# Fitting a nanobody to an LTD domain

The surface this nanobody covers has two neighbouring parts. On one side, short strands and an acidic loop offer carboxylates, glutamines and exposed backbone. On the other, a loop presents a run of aromatic rings followed by a proline. Both belong to an LTD domain-containing protein from Halobacteriales, and the sequence here may be just one domain of it.

Target sequence: MTVARLDAEDEVVVLRNAGGRPLDLDGYAVDFDDGQQYTFSRYVLNPGETVTLYTGRGDDAGAERYAGFFYPVINDAGDTVLVEDPSGRIVVAHQASAGTTTADG

Starting nanobody: QVKLQQSGGGLVQPGGSLRLSCAASESIASANAAGWYRQAPGNQRELVATILRKGRLYYADSVKGRFTISRDNAKNTVYLQMNNLEPGDTAVYYCNLAIQRPREPDKDYWGQGTQVTVSS

Predicted structure:
Amino acid sequence: MTVARLDAEDEVVVLRNAGGRPLDLDGYAVDFDDGQQYTFSRYVLNPGETVTLYTGRGDDAGAERYAGFFYPVINDAGDTVLVEDPSGRIVVAHQASAGTTTADG
Amino acid sequence: QVKLQQSGGGLVQPGGSLRLSCAASESIASANAAGWYRQAPGNQRELVATILRKGRLYYADSVKGRFTISRDNAKNTVYLQMNNLEPGDTAVYYCNLAIQRPREPDKDYWGQGTQVTVSS
Repeated sequence: MTVARLDAEDEVVVLRNAGGRPLDLDGYAVDFDDGQQYTFSRYVLNPGETVTLYTGRGDDAGAERYAGFFYPVINDAGDTVLVEDPSGRIVVAHQASAGTTTADG
Repeated sequence: QVKLQQSGGGLVQPGGSLRLSCAASESIASANAAGWYRQAPGNQRELVATILRKGRLYYADSVKGRFTISRDNAKNTVYLQMNNLEPGDTAVYYCNLAIQRPREPDKDYWGQGTQVTVSS
């Protein structure tokens, strides 16, 4: 799994399954610098596919998810995004520089 | 249950200042965010300012340079200093405290609301 996009202006994180097998996101969690966390429900992400996580409010649809925060979460001066598997193991650690919208983790 | 008690609103002339306070019944030091929102009649509640757990600040464009958010963790209190007030700042102001336990949805706690009226 990798971070395909991290965008503070649009308040969005895009995750890609860079592995060779289908990945059920149920219980995977995304952690942001200031302690915010989003935990996925069941959603199967096939190899090469992406899921889009907006930090704000909205209705889930297709491969889009909304974390429901009332305030901006992603730091435009730089952010560390972590992804945990269901057991709490860190499987992605993505450090972005200020203004960066994409990086490999 | 976290309770938020607001104070400090009122009527002020354009160009005036007010300081809003929001006292929490429990420690705010571990909250993910503490902030101020406002709602004018007929409008949606909008973010005014927030301070995140590590101290990062956000302000709405309409209040930048005029409003200052701060917090005092020892007093469990969040403040909004509002300077150079304009009629467009007239609204009910709500404090918000965002608390999240691991792997649980964010919980938002809201104060009772404080009326701010900017009128000559």

All structures and effects described here come from computation, not from experiment. Residues are numbered sequentially along each chain, without an antibody numbering scheme.

In the starting model, the binder's CDR2 loop meets target D33 and D34 and reaches along the stretch from Y71 to N75. CDR3 lies across target Q37, E84, F69 and F70, while CDR1 touches target G35, Q36 and Y71. The binder's framework contributes too, with Y37 and W110 against target F70.

Each mutant is made from the parent sequence, meaning the best design so far, and is compared with it. Edits are always in the binder, and they carry forward only when the mutant is predicted to do better.

## CDR2 and the nearby strands

How is the favourability of binding affected by L52D/R56Y?

Prediction: It goes down sharply. In the parent sequence, L52 rests against target D34 and Y71, while R56 forms a salt bridge with D34 and hydrogen bonds to the target backbone at V73 and I74. The mutant cannot be placed reliably on the target. Adding an acid and removing a base beside D34 is plausibly a poor electrostatic match, though the two effects cannot be separated.

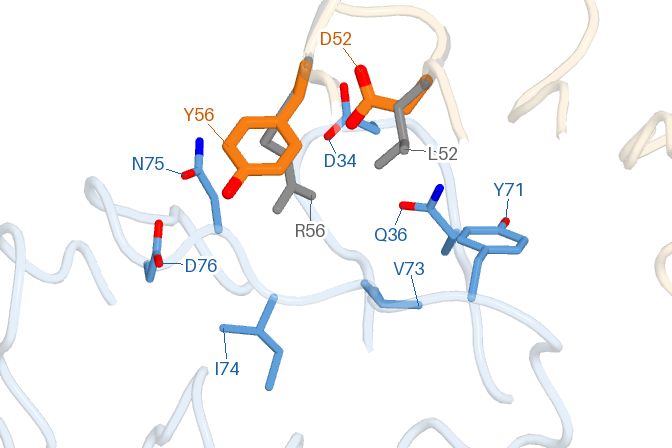
L52D/R56Y laid onto the parent pose near target D34, Y71, V73 and I74, with old side chains in gray, new ones in orange and target residues in blue. Each close-up shows one of several predicted models, with close polar atoms joined by dashes; only those that persist from model to model count as bonds in the text.

How does the Y58W mutant fare against the target, compared with the parent sequence?

Prediction: It fares far worse. Binder Y58 lies against target P72 and hydrogen bonds to the backbone of I74. With tryptophan, no dependable binding arrangement emerges. The new ring is larger and lacks the hydroxyl, which suggests that being aromatic is not enough here.

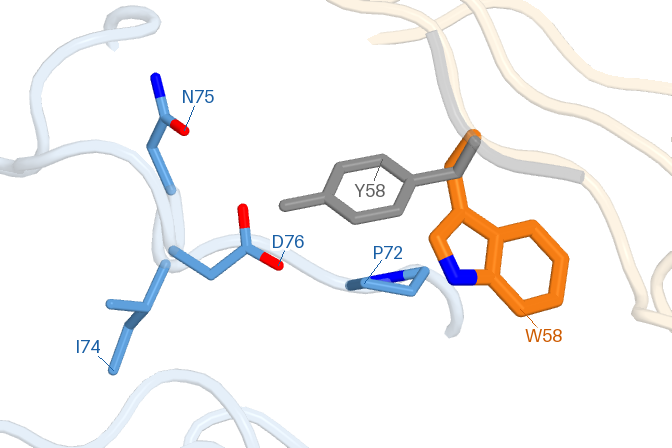
Y58W beside target P72, I74, N75 and D76.

How does binding shift, if at all, with R53K/Q100R?

Prediction: It shifts far downward. Binder R53 hydrogen bonds to the backbone of target D34, and Q100, in CDR3, to that of target Q37. The mutant's position is too uncertain to show what replaces these bonds, and either edit could be responsible.

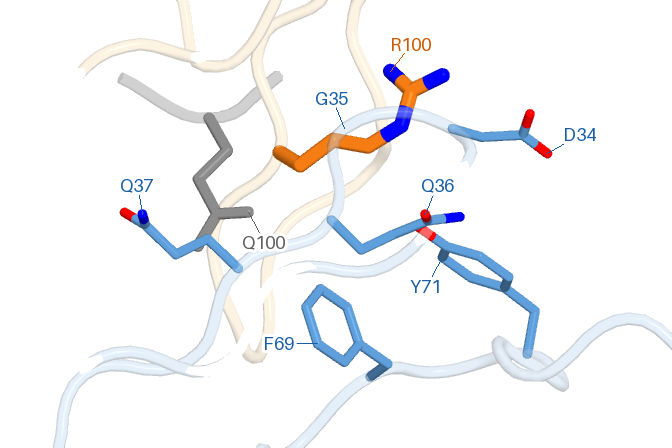
Q100R among target G35, Q36, Q37 and F69.

## Around the CDR loops

Does P102Y affect how the nanobody binds the target?

Prediction: It seems to, and binding improves. Binder P102 only grazes target Q37. Tyrosine reaches further, lying against Q37 and hydrogen bonding to target E84, although binder N32 loses its contact with target G35. A broad ring with a polar tip probably suits this polar strand surface. P102Y joins the parent sequence.

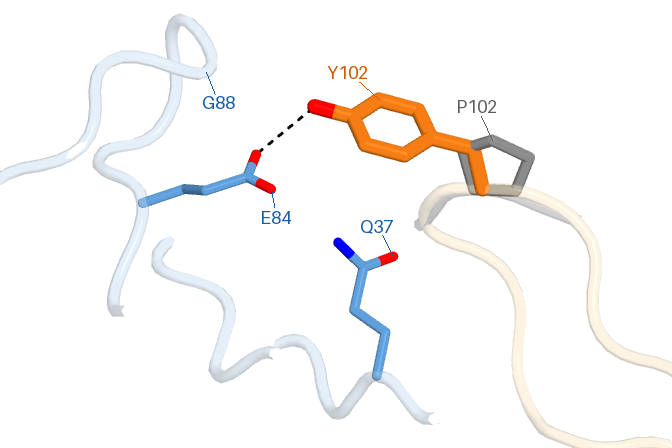
P102Y with target Q37, E84 and G88.

What does I28V do to the favourability of binding?

Prediction: It is essentially unaffected. Neither isoleucine nor the smaller valine keeps up any contact with the target from this CDR1 position. I28 stays.

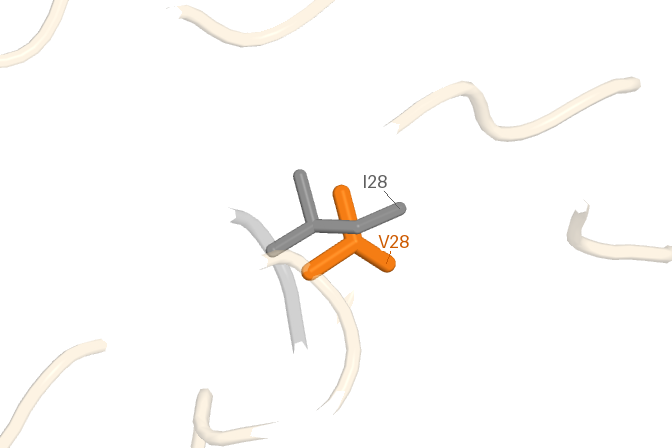
I28V, with no target residue near enough to be drawn.

How does R53W fare compared with the parent sequence?

Prediction: It fares better. Arginine's hydrogen bond to the backbone of target D34 disappears, and tryptophan merely brushes that residue, so the local contacts do not explain the gain. Elsewhere, binder T50 picks up target Y71 and binder Q100 picks up target F69, while binder K54 stops resting against target D33. The interface may be settling a little differently. R53W is carried forward.

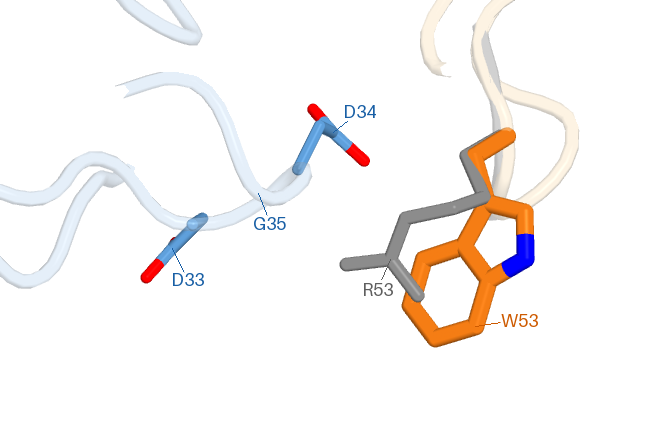
R53W next to target D33, D34 and G35.

Which way, if any, does binding shift with K54R/Y58G?

Prediction: It shifts steeply downward. In the parent sequence, K54 hydrogen bonds to the backbone of target D33 and Y58 covers target P72. The mutant yields no trustworthy complex. Glycine removes the ring entirely and loosens the backbone, a likely cost, but K54R may contribute as well.

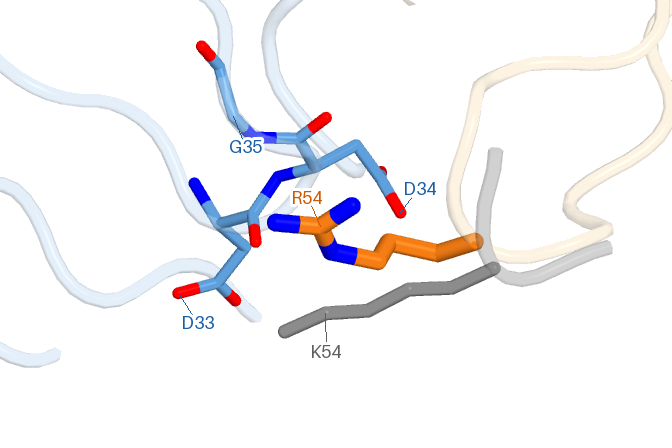
K54R laid onto the parent pose beside target D33, D34 and G35.

## The aromatic loop and CDR1

Does D106E/D108N make a difference to binding?

Prediction: It appears to, and binding improves. Binder D106 touches target F69. Glutamate, one carbon longer, keeps that contact and also reaches target Y71, forming a hydrogen bond. N108 sits against target F70 as the aspartate does, but without a negative charge beside the ring.

Elsewhere, binder N32 gains contact with target Q36, binder W53 and the K54 backbone engage target D34, and binder Q100 lets go of target F69. Extra reach and reduced charge are both plausible benefits, so neither edit gets sole credit. Both enter the parent sequence.

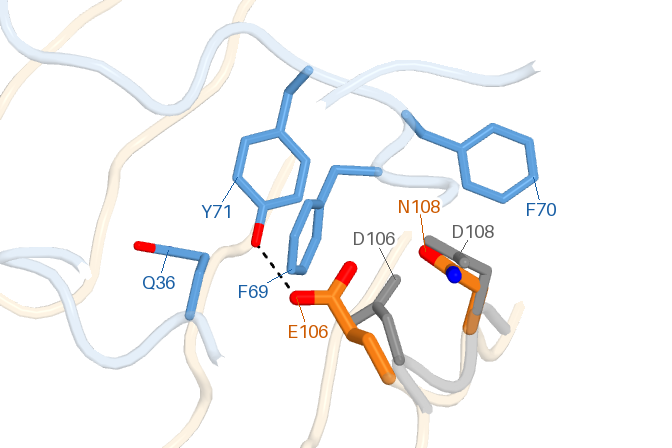
D106E/D108N with target Q36, F69, F70 and Y71.

How does the favourability of binding respond to A34R?

Prediction: It drops a long way. Neither alanine nor arginine at binder position 34 makes lasting contact with the target, but binder T50 loses its contact with target Y71. That alone hardly explains so large a fall. One possibility is that the long, charged side chain crowds the binder's own surface.

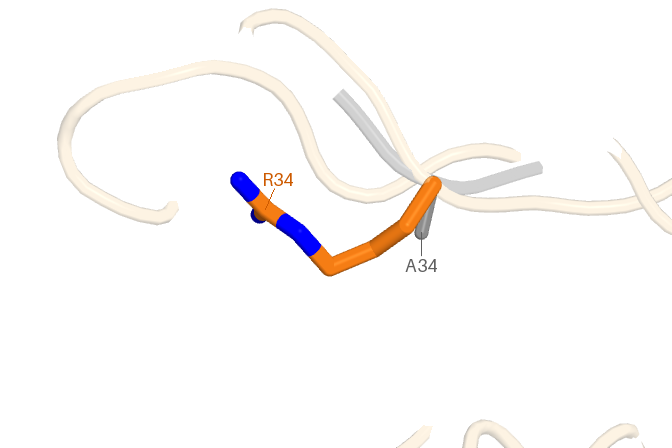
A34R, with the parent binder laid onto the mutant's pose and no target residue close enough to draw.

How does the Y58N mutant fare against the target?

Prediction: It fares much worse. The parent's tyrosine lies against target P72, whereas the asparagine mutant finds no well-defined placement. Aromatic rings pair well with proline, and a small amide offers much less surface. Since tryptophan also does badly, the site seems to favour tyrosine's particular size and shape.

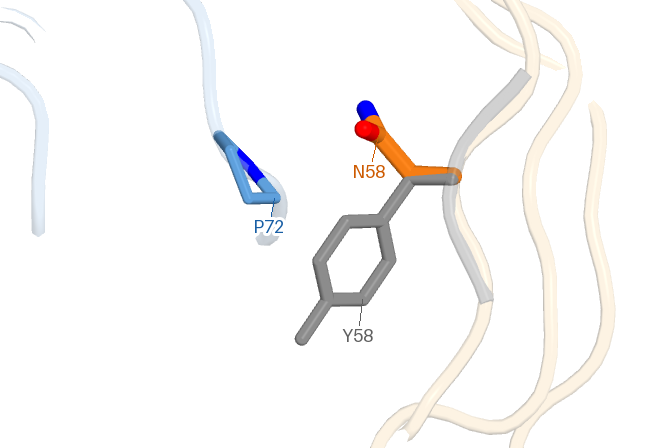
Y58N laid onto the parent pose at target P72.

Does binding shift when I28V is made in the current parent sequence?

Prediction: It doesn't shift appreciably. Even with the changes in CDR2 and CDR3, neither side chain engages the target consistently, and I28 again stays.

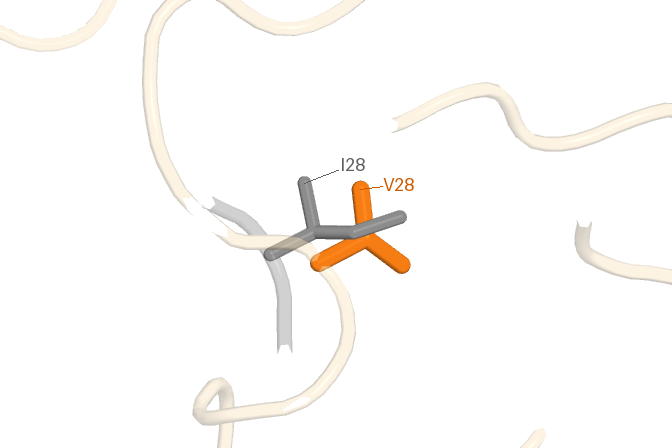
I28V in close-up, with no target residue within drawing distance.

Does A33F/Y58I affect how the nanobody binds?

Prediction: It seems to, and binding weakens greatly. Binder A33 already touches target Y71, so a phenyl ring may not fit there. Isoleucine, meanwhile, replaces the flat ring against target P72 with a branched chain. The mutant's contacts cannot be read with confidence, and either change could be harmful.

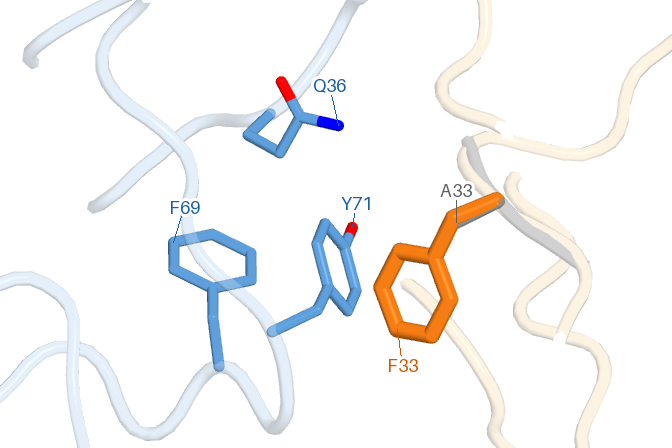
A33F laid onto the parent pose near target Q36, F69 and Y71.

## The acidic residues and the strand between them

How is the favourability of binding affected by R56E/Y102H?

Prediction: It falls steeply. R56E puts a negative charge where the parent makes a salt bridge to target D34. Y102H shortens the side chain that spans target Q37 and E84. Repulsion and lost reach are both reasonable suspects, but there is no reliable model of the complex to distinguish them.

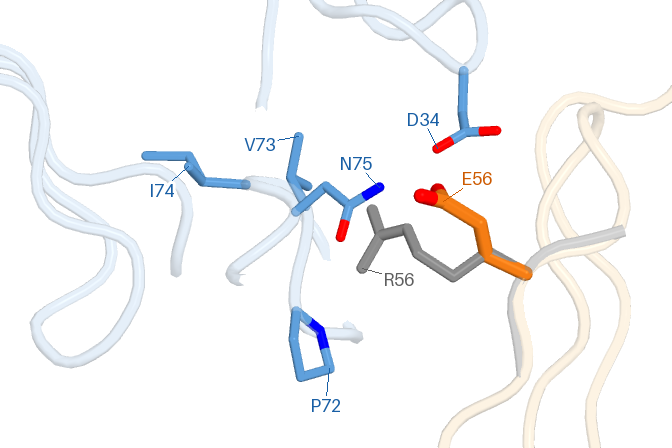
R56E laid onto the parent pose beside target D34, V73 and N75.

How does R103P fare relative to the parent sequence?

Prediction: It fares worse. Binder R103 forms a salt bridge with target E84, rests on A29 and hydrogen bonds to the target backbone at G27 and D85. Its own backbone bonds to target Q37. Proline, which has neither a charge nor a backbone NH, only skims target Q37 and T39.

Neighbouring binder Y102 also loses its hold on E84. Its new hydrogen bond to the backbone of target G35, and an added contact between binder K54 and target D34, apparently do not compensate.

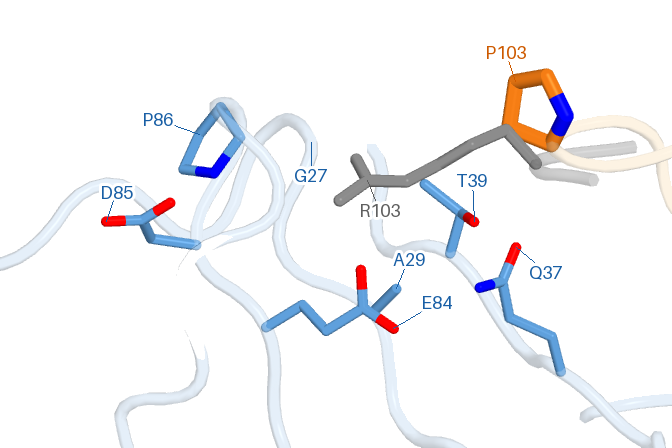
R103P with target G27, A29, Q37, T39, E84 and D85.

How does binding shift, if at all, with Q100N?

Prediction: It shifts downward. Binder Q100 lies along target Q37 and hydrogen bonds to its backbone. Asparagine carries the same amide on a shorter arm and makes only glancing contact with target G35 and Q37, so reach seems to matter. Binder N32 also loses target Q36, while binder W53 and K54 lose contacts with target D34.

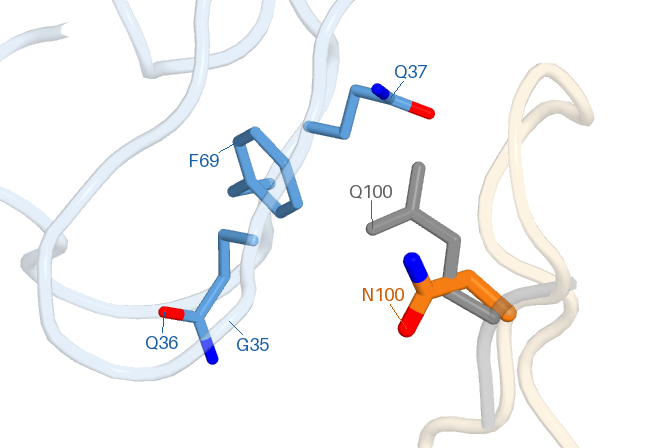
Q100N near target G35, Q36, Q37 and F69.

Does R56H/E106S change how the nanobody binds?

Prediction: It seems to, and binding is far weaker. Histidine is shorter than arginine and mostly neutral, so it is unlikely to keep the salt bridge to target D34. Serine probably cannot span target F69 and Y71 as glutamate does. The mutant's placement is unresolved, and so is each edit's share of the loss.

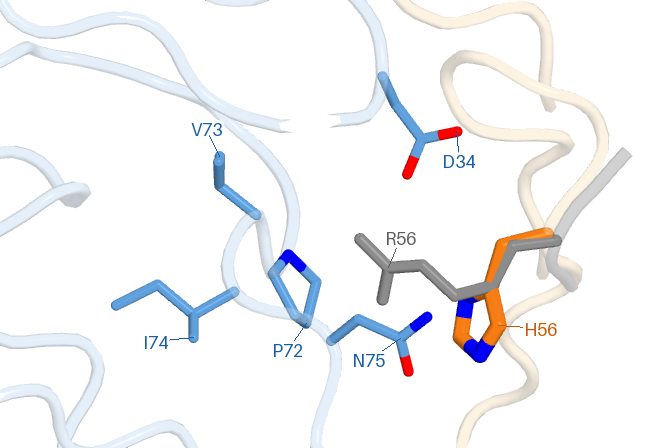
R56H laid onto the parent pose near target D34, V73 and N75.

What happens to the favourability of binding with Q100R alone?

Prediction: It goes down markedly. Arginine still touches and hydrogen bonds to target Q37, but its bond to the target backbone moves from Q37 to G35. Binder W53 and K54 lose contacts with target D34, although binder R56 gains one there and binder L47 gains target P72. Both asparagine and arginine give up the Q37 backbone bond and unsettle CDR2, suggesting that glutamine's geometry helps position the binder.

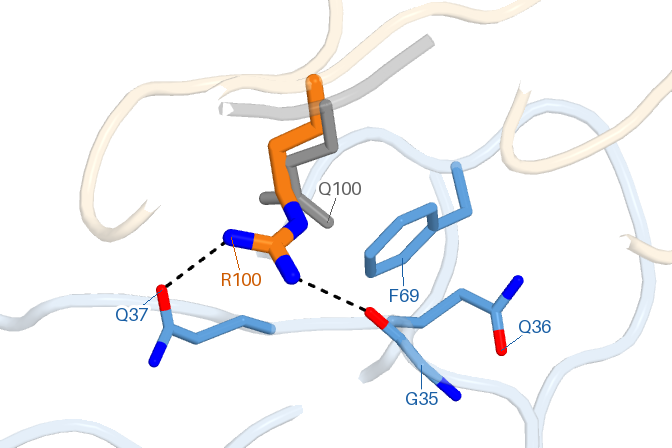
Q100R alongside target G35, Q36, Q37 and F69.

## The whole interface

The best design overall carries R53W/P102Y/D106E/D108N. It is predicted to bind far better than the starting nanobody, with a confidently modelled interface.

Final sequence: QVKLQQSGGGLVQPGGSLRLSCAASESIASANAAGWYRQAPGNQRELVATILWKGRLYYADSVKGRFTISRDNAKNTVYLQMNNLEPGDTAVYYCNLAIQRYREPEKNYWGQGTQVTVSS

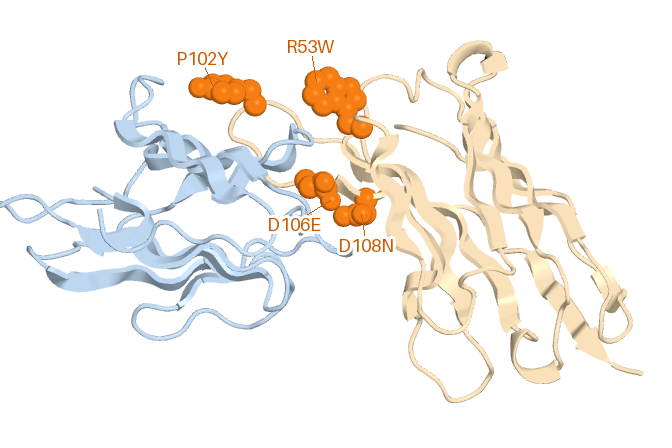
The final complex, with the target in pale blue, the binder in pale orange and the R53W/P102Y/D106E/D108N side chains as orange spheres.

On the target's strands, the predictions favour polar side chains of well-matched length. Binder Q100 reaches the backbone of target Q37, Y102 lays a ring across Q37 and E84, and R103 pairs with E84 while bonding to nearby target backbone.

At the target's aromatic loop, they favour binder Y58 against P72, and the combination of E106 and neutral N108 along F69, F70 and Y71. Binder Y37 and W110 stay against target F70, though no mutant tests them. Around target D34, the favoured binder has tryptophan at 53 alongside L52, K54 and a positive R56. The case for those last three, and for a small A33, is less direct because they change only in double mutants.

The predictions argue against replacing the binder's tyrosine at 58, shortening or lengthening its glutamine at 100, or putting proline at 103 or arginine at 34. More tentatively, they also discourage removing positive charge or adding acids opposite target D34.